The target surface covered by this binder is mostly helical. It is a stretch of leucines and alanines, interspersed with histidines and bordered by charged side chains, with a loop near the start of the chain at one end. It belongs to a bacterial protein annotated as an abortive infection protein-like C-terminal domain-containing protein, and the sequence used may represent just one domain.

Target sequence: MTMDWCPGIREACNHWRNAPMLQQNLEALEQTLDQNNDACIDCAKTMVEVVCRVIVESFHTPLTPLKPVQETPRLSDWLSAAVRALKLGDIRDEKFKKLVSSHHKLAGALNDLRNQAGPASHGKDPYLERLAIHHRRSAVLAADAIVAFLHKAYLDAQLDPSSSREPWARFADDNVLIDEHVGLAVETDDEGLTSLQFLLPGGDVLPLSIEVSRLLYQLDREAYVEALNAARSANSEAMDHTSHSSLLGTEAHDEEENP

Starting binder, a minibinder of 87 residues: SEKEALRELLDAAEEFLEAAAEELPDTKAARKFKKLAKQLVKKAKREPTPELVFAVVEIAQEAFQIVAGEGGDLERAIERLEEALEE

The predicted pose of the binder on its target:
């Protein structure tokens, strides 16, 4: 049975099907693996970088800039940005850093041993081949584990309403729970500001101040237009009432021509 | 030297294995794995042959795949450990 060295990378690429950089790099990684080509080591590192870029791009906005500030960001810069984008906390971030450090040390030690055992040991060809296999496998498994960790963290972030970028409809069971247990009241203060009061089952209240126009504009554009039309009509009637009452009371233009 | 590089590889593999093993769930199989892994590392430190050091590297990689959820089979890893210790 052939052991798969990059199942996490494949799963991430399957999730992000519409990211051509990921798909192209997976093809390169698989080709170099099939060829027993040391280039797979660089392909694996590139895969980590590209996954980080995909994650950062999915969270980056002009109001929440997450992309690295460096002109030519390195893998470490992209990895840091991805960790920030996923809001990996100090505890989880420290475990991830320890994981990455341990991978780096192992890959480095394998590389060093390869250099020490190099061409000067011609009678060690089967040994050198085994060492090269371990070096390639270590590098690819390290990249795979990093990608798998980030992908899982990304998926977990989408499941938590506090961090998800998924639409409201994806949380249907949670939504029903809130809708069944949380009351809503509307209050207007002395200055005309509207406050939504979310009445929690324990008696606490969550206030939200919001303009009626912003609420309508963001949630239901058709309702916004209806409200605007109604407001315009009311304003015109108020002005017509004022204008009509200031008219000279003349109704001579409405005179019947009979009489 | 090559011998020094092999010992450094063993140290790196041990550190990596310890980091991965710390994240394994608290199961009967995981406790058995950790016990056998410590025995293998101890054996390899006594006599760091390429065979033993590569076995530690392989077991560390397997533990890591399990923790990462990327395959790996804890029962298979235990069988490999038992085989390596009997040699």
């Amino acid at each position: 049975m052939t052991m798969d060295w990059c199942p996490g990378i494949r799963e991430a690429c399957n999730h992000w099907r519409n990211a051509p950089m990921l798909q192209q790099n997976l093809e390169a990684l698989e080709q170099t693996l099939d060829q027993n080509n040391d280039a797979c080591i660089d392909c694996a590192k590139t895969m980590v970088e590209v996954v980080c870029r995909v994650i950062v791009e999915s969270f980056h906005t002009p109001l929440t800039p997450l992309k690295p500030v460096q002109e030519t960001p390195r893998l470490s810069d992209w990895l840091s940005a991805a960790v920030r984008a996923l809001k990996l906390g100090d505890i989880r971030d420290e475990k991830f850093k320890k994981l990455v450090s341990s991978h780096h040390k192992l890959a480095g030690a394998l590389n060093d041993l390869r250099n020490q055992a190099g061409p000067a040991s011609h009678g060690k060809d089967p040994y050198l081949e085994r060492l090269a296999i371990h070096h390639r496998r270590s590098a690819v498994l390290a990249a795979d584990a990093i990608v798998a960790f980030l992908h899982k963290a990304y998926l977990d972030a989408q499941l938590d309403p506090s961090s998800s970028r998924e639409p409201w409809a994806r949380f249907a069971d949670d939504n029903v729970l809130i809708d069944e247990h949380v009351g809503l009241a509307v209050e207007t203060d002395d200055e005309g500001l509207t406050s939504l009061q979310f009445l929690l089952p324990g008696g606490d209240v969550l206030p939200l101040s919001i303009e009626v126009s912003r609420l309508l504009y963001q949630l239901d554009r058709e309702a916004y237009v209806e409200a605007l039309n109604a407001a315009r009509s009311a304003n015109s009637e108020a002005m017509d009432h004022t204008s009509h009452s200031s008219l000279l009371g003349t109704e001579a233009h409405d005179e019947e021509e009979n009489p | 030297s090559e011998k020094e590089a092999l010992r450094e590889l063993l140290d790196a593999a041990e550190e990596f294995l310890e980091a991965a093993a710390e994240e394994l769930p608290d199961t009967k199989a995981a406790r058995k794995f950790k016990k056998l892994a410590k025995q293998l590392v101890k054996k390899a430190k006594r006599e760091p042959t390429p065979e033993l050091v590569f076995a530690v590297v392989e077991i560390a990689q397997e533990a890591f795949q399990i923790v990462a959820g990327e395959g790996g089979d804890l029962e298979r890893a235990i069988e490999r450990l038992e085989e390596a210790l009997e040699e």

Every structure and every effect on binding described here was computed by a predictive model, and none was measured.

The binder met the target mainly through its first and third helices. The first ran along the target from Lys95 to Ala117, while the third reached from Tyr127 to Ala145. Each round made one substitution in the current lead, the best design up to that point, and was judged against it.

Round 1 changed the binder's Glu70, in the loop after the third helix, to Gln. The prediction was essentially unchanged. Glutamate had touched the target's Pro7 and Ala148 and hydrogen-bonded to the backbone of Gly8, but it also lay near the like charge of Asp144. Neutral glutamine hydrogen-bonded to Asp144 and rested against Pro7 and Ala145, giving up Gly8 and Ala148. The gains and losses may have cancelled, and the starting design remained the lead.

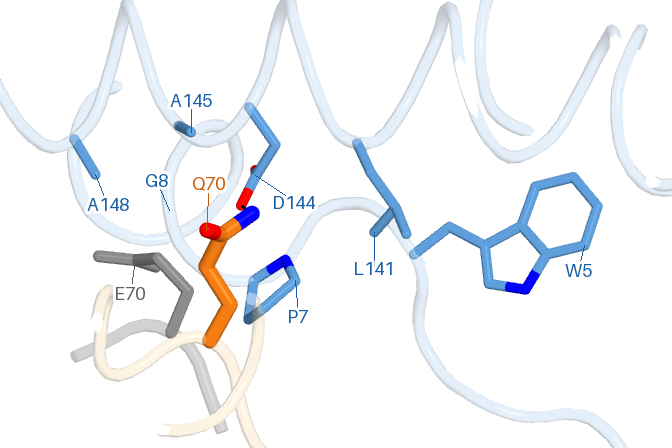
Glu70 to Gln near the target's Pro7, Gly8 and Asp144, with the old side chain in gray, the new one in orange and target residues in blue. Only one of the repeated predictions is pictured each time, with dashes for its possible hydrogen bonds; the text follows the consensus of the predictions, so the two can differ.

In round 2, Glu70 to Met ranked worse. Methionine lay against the target's Asp144 but kept none of glutamate's contacts with Pro7, Gly8 or Ala148. Elsewhere, the binder's Glu2 lost a salt bridge to the target's Lys124. Removing a repulsive charge was apparently not enough when no hydrogen bond came in exchange, and Glu70 stayed.

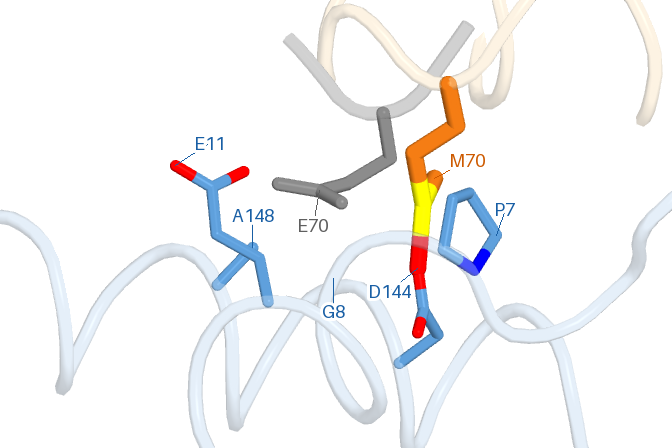
Glu70 to Met, with the target's Pro7, Gly8, Glu11, Asp144 and Ala148.

Round 3 took Ala68 to Thr, at the end of the binder's third helix, and the modelled interface improved. Alanine had only grazed the target's Ala145, whereas the somewhat larger, branched threonine sat firmly against it. Filling a small gap probably explains the gain, which came despite a lost salt bridge between the binder's Glu23 and the target's Lys95. Thr68 was carried forward.

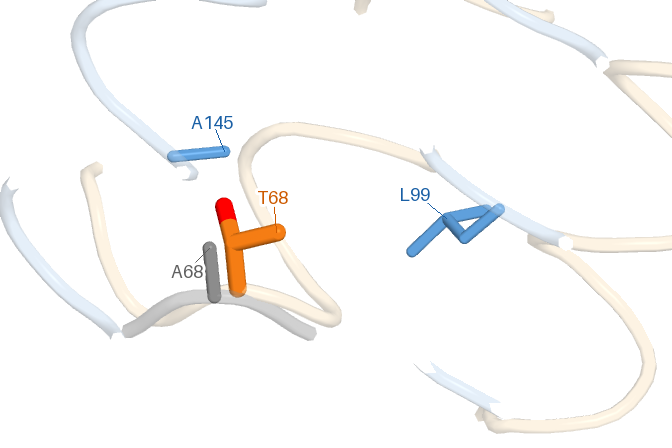
Ala68 to Thr beside the target's Leu99 and Ala145.

Phe16 to Thr, in the binder's first helix, left the ranking about level in round 4. The ring had lain against the target's Ser102, His103 and Leu106. Threonine lost His103 but kept the other two and added a hydrogen bond to the Ser102 backbone, which may have offset its smaller nonpolar surface. The lead retained Phe16.

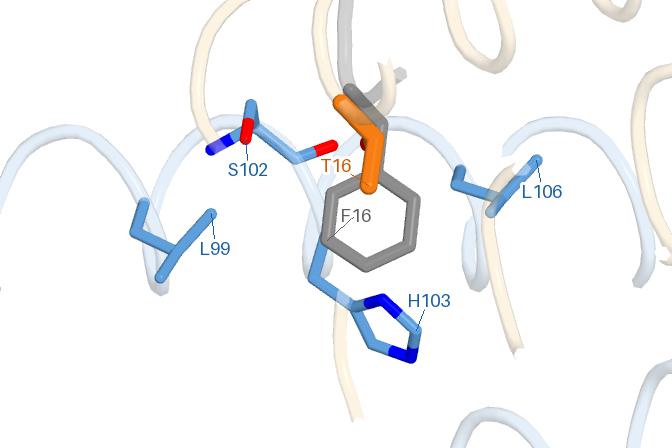
Phe16 to Thr among the target's Leu99, Ser102, His103 and Leu106.

With Ala21 to Phe in round 5, also in the first helix, the design came out ahead in the prediction. Neither residue made a lasting contact with the target, so direct contacts do not explain the result. Elsewhere, the binder's Val57 gained contact with the target's Leu110, and its Phe16 lost contact with Leu106. The new ring may have altered how the binder's helices settled, though that is conjecture. The current lead now carried both Thr68 and Phe21.

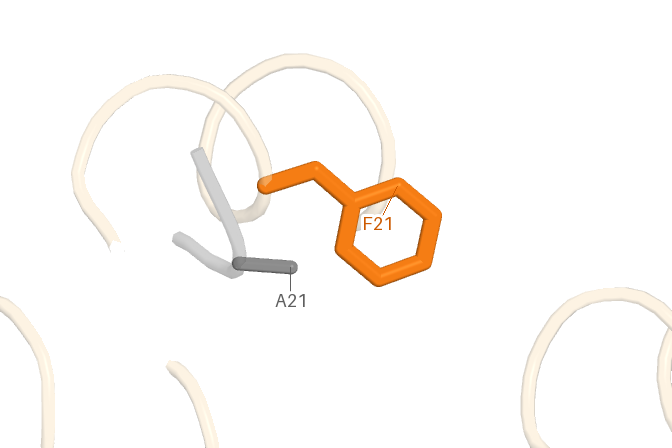
Ala21 to Phe, with no target residue close enough to be drawn.

Round 6 tried Glu70 to Gln on this new lead, and the result was inferior by the score. Glutamine again hydrogen-bonded to the target's Asp144 and touched Pro7, at the expense of the Gly8 bond and the Ala148 contact. This time it did not settle against Ala145. The contacts give no firm reason for the difference from round 1, but a substitution that was neutral in one design proved costly in a close relative. It was not kept.

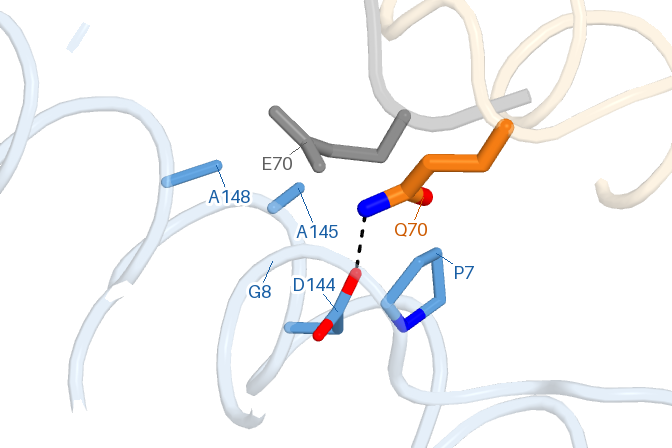
Glu70 to Gln, with the target's Pro7, Gly8, Asp144, Ala145 and Ala148.

In round 7, Phe64 to Tyr in the third helix was predicted to bind far worse. Phenylalanine had occupied a largely nonpolar pocket formed by the target's Leu99, His103, Leu141, Ala142 and Ala145. Tyrosine hydrogen-bonded to the backbone of Leu141 and Ala145 but lost Leu99 and Ala142. Its hydroxyl probably forced the ring out of a snug fit, and burying a polar group also carries the cost of stripping away its water. Phe64 was retained.

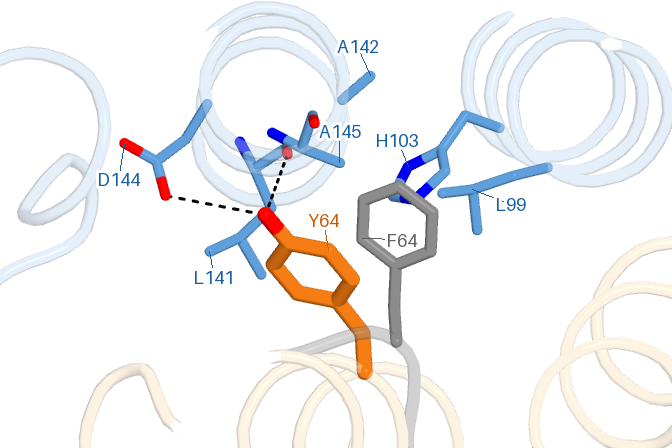
Phe64 to Tyr among the target's Leu99, His103, Leu141, Ala142 and Ala145.

Round 8 changed Leu9 to Arg in the first helix, and the modelled interface deteriorated sharply. Leucine had nestled against the target's Ala109 and Leu110. With arginine, the model could not place the binder reliably, so no new contacts can be described. A long, charged side chain presumably could not be accommodated on this hydrophobic patch, and the lead kept its leucine.

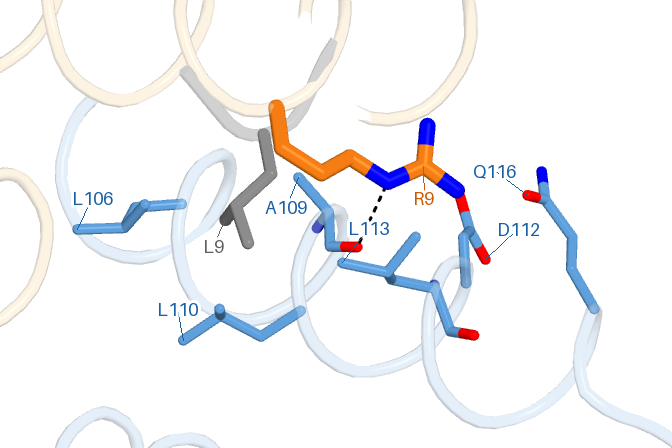
Leu9 to Arg near the target's Leu106, Ala109, Leu110 and Leu113.

Glu70 to Asn came out behind in the prediction in round 9. The shorter amide only brushed the target's Pro7, Gly8, Asp144, Ala145 and Ala148, and the hydrogen bond to Gly8 disappeared. The binder's Glu62 also lost its salt bridge to the target's Arg137. Asparagine seemed to lack the reach needed from this loop and was dropped.

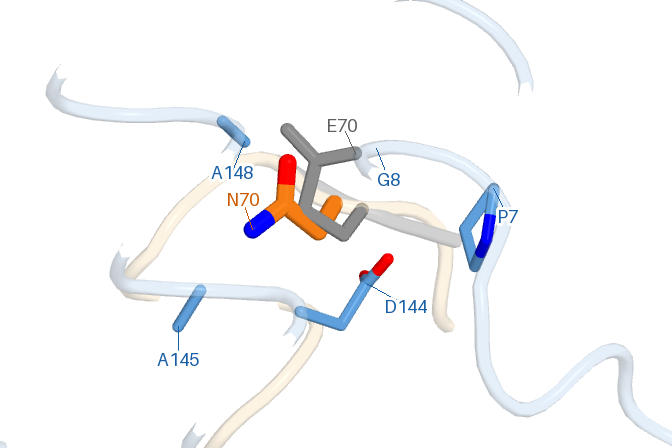
Glu70 to Asn, with the target's Pro7, Gly8, Asp144, Ala145 and Ala148.

In round 10, Glu22 to Gln in the first helix made little difference to the ranking. Glutamate had formed a salt bridge with the target's Lys98, while glutamine found no steady partner. Ion pairs at the rim of an interface compete with water and often contribute little, which may have been the case here. The lead was unchanged.

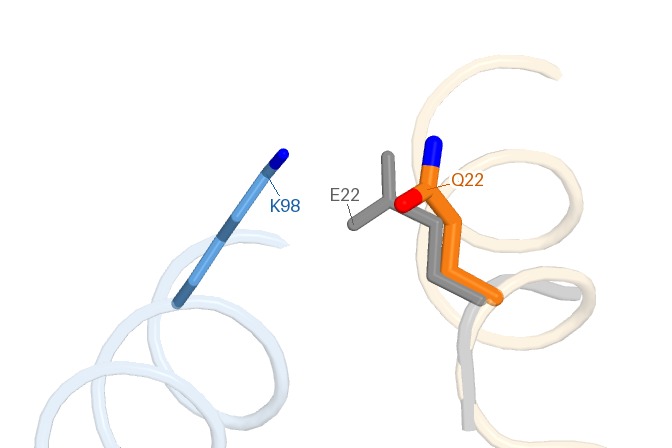
Glu22 to Gln beside the target's Lys98.

Round 11 took Glu70 to Ser, which ranked worse. Serine scarcely reached the target's Pro7, Asp144 and Ala148 and made no hydrogen bond to Gly8. Like asparagine, it removed the repulsion without supplying a firm contact. Glu70 stayed, probably because its length and its bond to the target backbone outweighed its awkward charge in this lead.

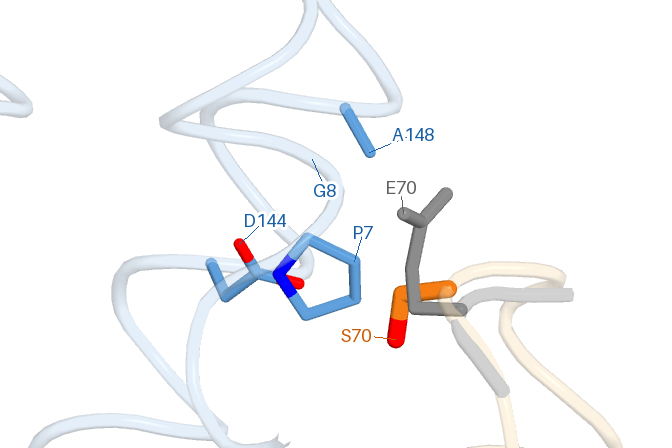
Glu70 to Ser near the target's Pro7, Gly8, Asp144 and Ala148.

Ala12 to Gly, midway along the first helix, was predicted to bind much worse in round 12. The alanine methyl group had pressed against the target's Leu106, which glycine hardly touched. The binder's Phe16 and Val57 also lost their contacts with the target's Leu99 and Leu110, respectively. Glycine both leaves a gap and tends to destabilize helices, so either effect could have contributed. Ala12 was kept.

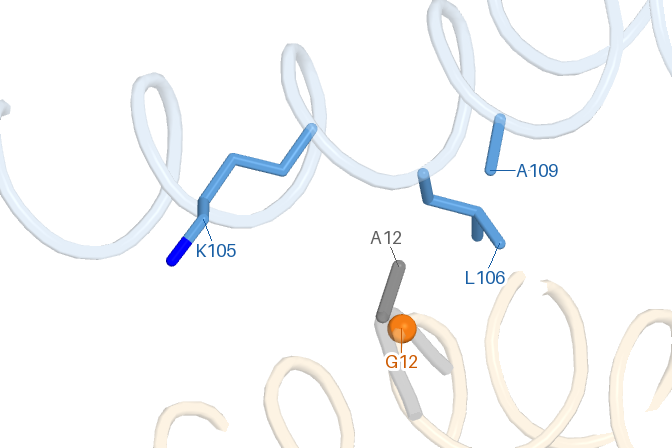
Ala12 to Gly facing the target's Lys105, Leu106 and Ala109.

Round 13 changed Ala19 to Gln, further along the same helix, and the design was about even by the score. Alanine had made only glancing contact with the target's Leu99 and Ser102. Glutamine lay against both and reached Lys98 as well, while the binder's Glu23 lost contact with the target's Lys95. There appeared to be room for a longer side chain but no net reward, and the lead kept alanine.

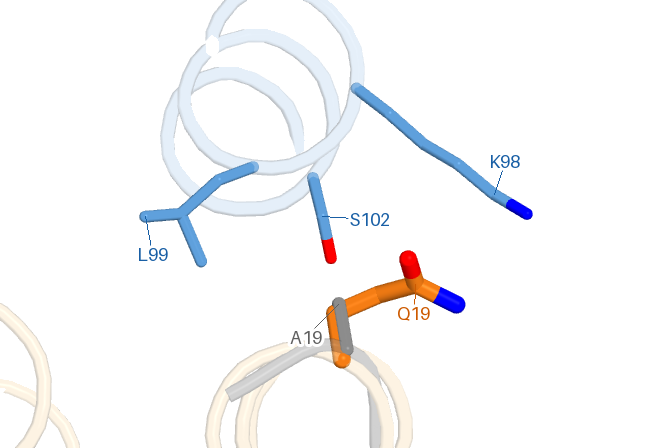
Ala19 to Gln, with the target's Lys98, Leu99 and Ser102.

After Phe54 to Met in round 14, in the third helix, the modelled interface deteriorated. The ring had lain among the target's Tyr127, Arg130, Leu131 and His134. Methionine held on to Arg130 and Leu131 but lost both aromatic partners. This suggests that the site favored a broad, flat ring over a flexible chain, even a hydrophobic one. Phe54 remained.

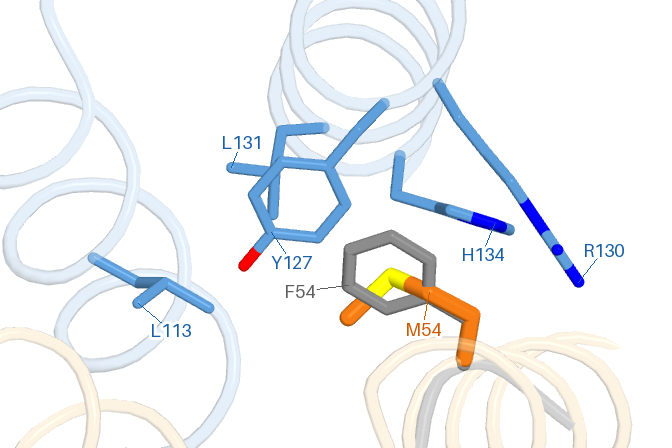
Phe54 to Met among the target's Tyr127, Arg130, Leu131 and His134.

In round 15, Phe16 to Ile came out behind in the prediction. In this lead the ring touched the target's Leu99, Ser102 and His103, and isoleucine exchanged Leu99 for Leu106. Several distant contacts were lost too, including the hydrogen bond from the binder's Gln61 to the target's Arg137. Smaller size alone is an unconvincing explanation, since threonine had been tolerated. Threonine, however, had offered a hydrogen bond and was tested in an earlier lead. Phe16 stayed.

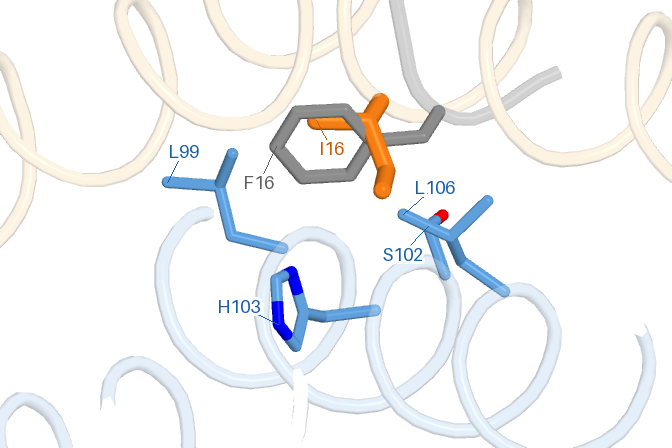
Phe16 to Ile, with the target's Leu99, Ser102, His103 and Leu106.

Round 16 changed Thr68 to Phe, and the design ranked far worse. The ring kept threonine's contact with the target's Ala145 and added Phe96 and Leu99. Nearby, however, the binder's Val67 lost the target's Leu99, and its Glu70 lost the bond to Gly8. Taken with round 3, this suggests a space that threonine filled and phenylalanine overfilled, displacing its neighbors. Thr68 was retained.

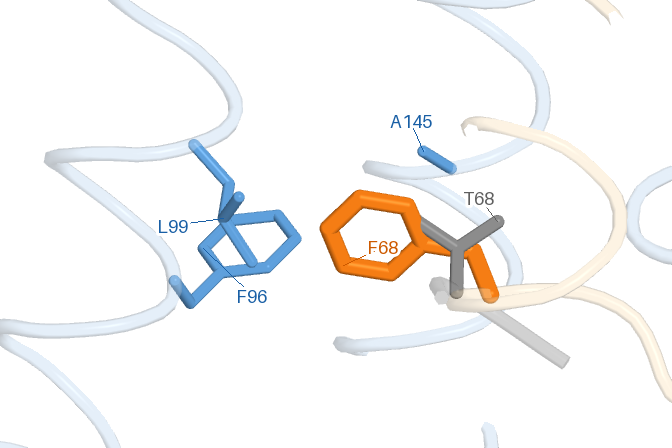
Thr68 to Phe beside the target's Phe96, Leu99 and Ala145.

Gln65 to Trp, in the third helix, was markedly inferior by the score in round 17. Glutamine had hydrogen-bonded to the target's Asp4 backbone and to Arg137 while resting on Leu141. Tryptophan spread over Met3, Asp4, Trp5, Pro7 and Leu141 but made neither bond, and the binder's Gln61 also lost its bond to Arg137. The wider contact apparently could not make up for a broken polar network, so Gln65 was kept.

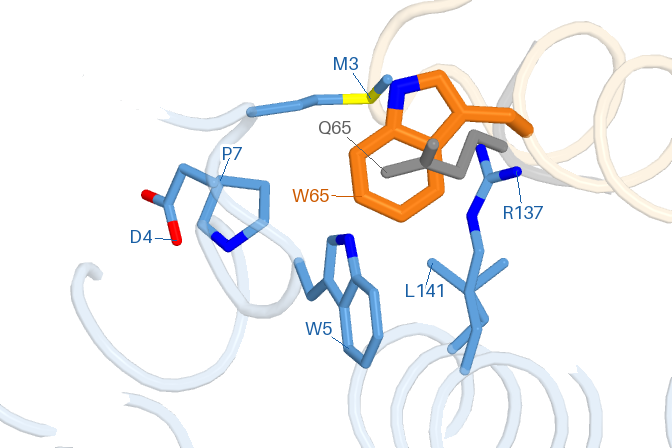
Gln65 to Trp near the target's Met3, Asp4, Trp5, Pro7, Arg137 and Leu141.

The best design overall was the lead from round 5, carrying Ala68 to Thr and Ala21 to Phe. It ranked far better than the starting design, and its interface was predicted with confidence.

Final binder sequence: SEKEALRELLDAAEEFLEAAFEELPDTKAARKFKKLAKQLVKKAKREPTPELVFAVVEIAQEAFQIVTGEGGDLERAIERLEEALEE

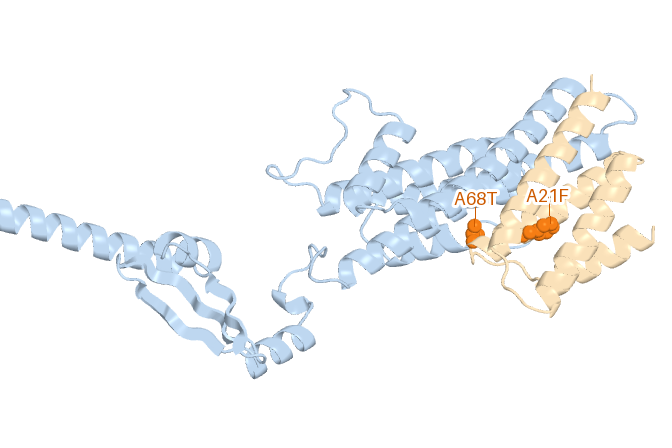
The whole final complex, with the target in pale blue, the binder in pale orange and the side chains that differ from the start as orange spheres.

For this target, the predictions favor closely fitted nonpolar side chains at the center of the interface. On the binder's first helix, that means leucine at 9 against the target's Ala109 and Leu110, and alanine at 12 against Leu106. On the third helix, it means phenylalanine at 54 among Tyr127, Arg130, Leu131 and His134, another at 64 between Leu99 and Leu141, and a modest side chain such as threonine at 68 against Ala145. Phenylalanine at binder position 21 is also favored, though it makes no steady contact with the target.

Near the target's N-terminal loop, the predictions favor polar side chains that reach its backbone: the binder's Gln65, which links Asp4 and Arg137, and Glu70, which bonds to Gly8. Binder positions 19 and 22 tolerated glutamine, and 16 tolerated threonine in an earlier lead, although isoleucine there fared worse. The changes to avoid are a positive charge at 9, glycine at 12, a flexible chain in place of the ring at 54, a hydroxyl on the ring at 64, bulky aromatics at 65 or 68, and short or nonpolar replacements at 70.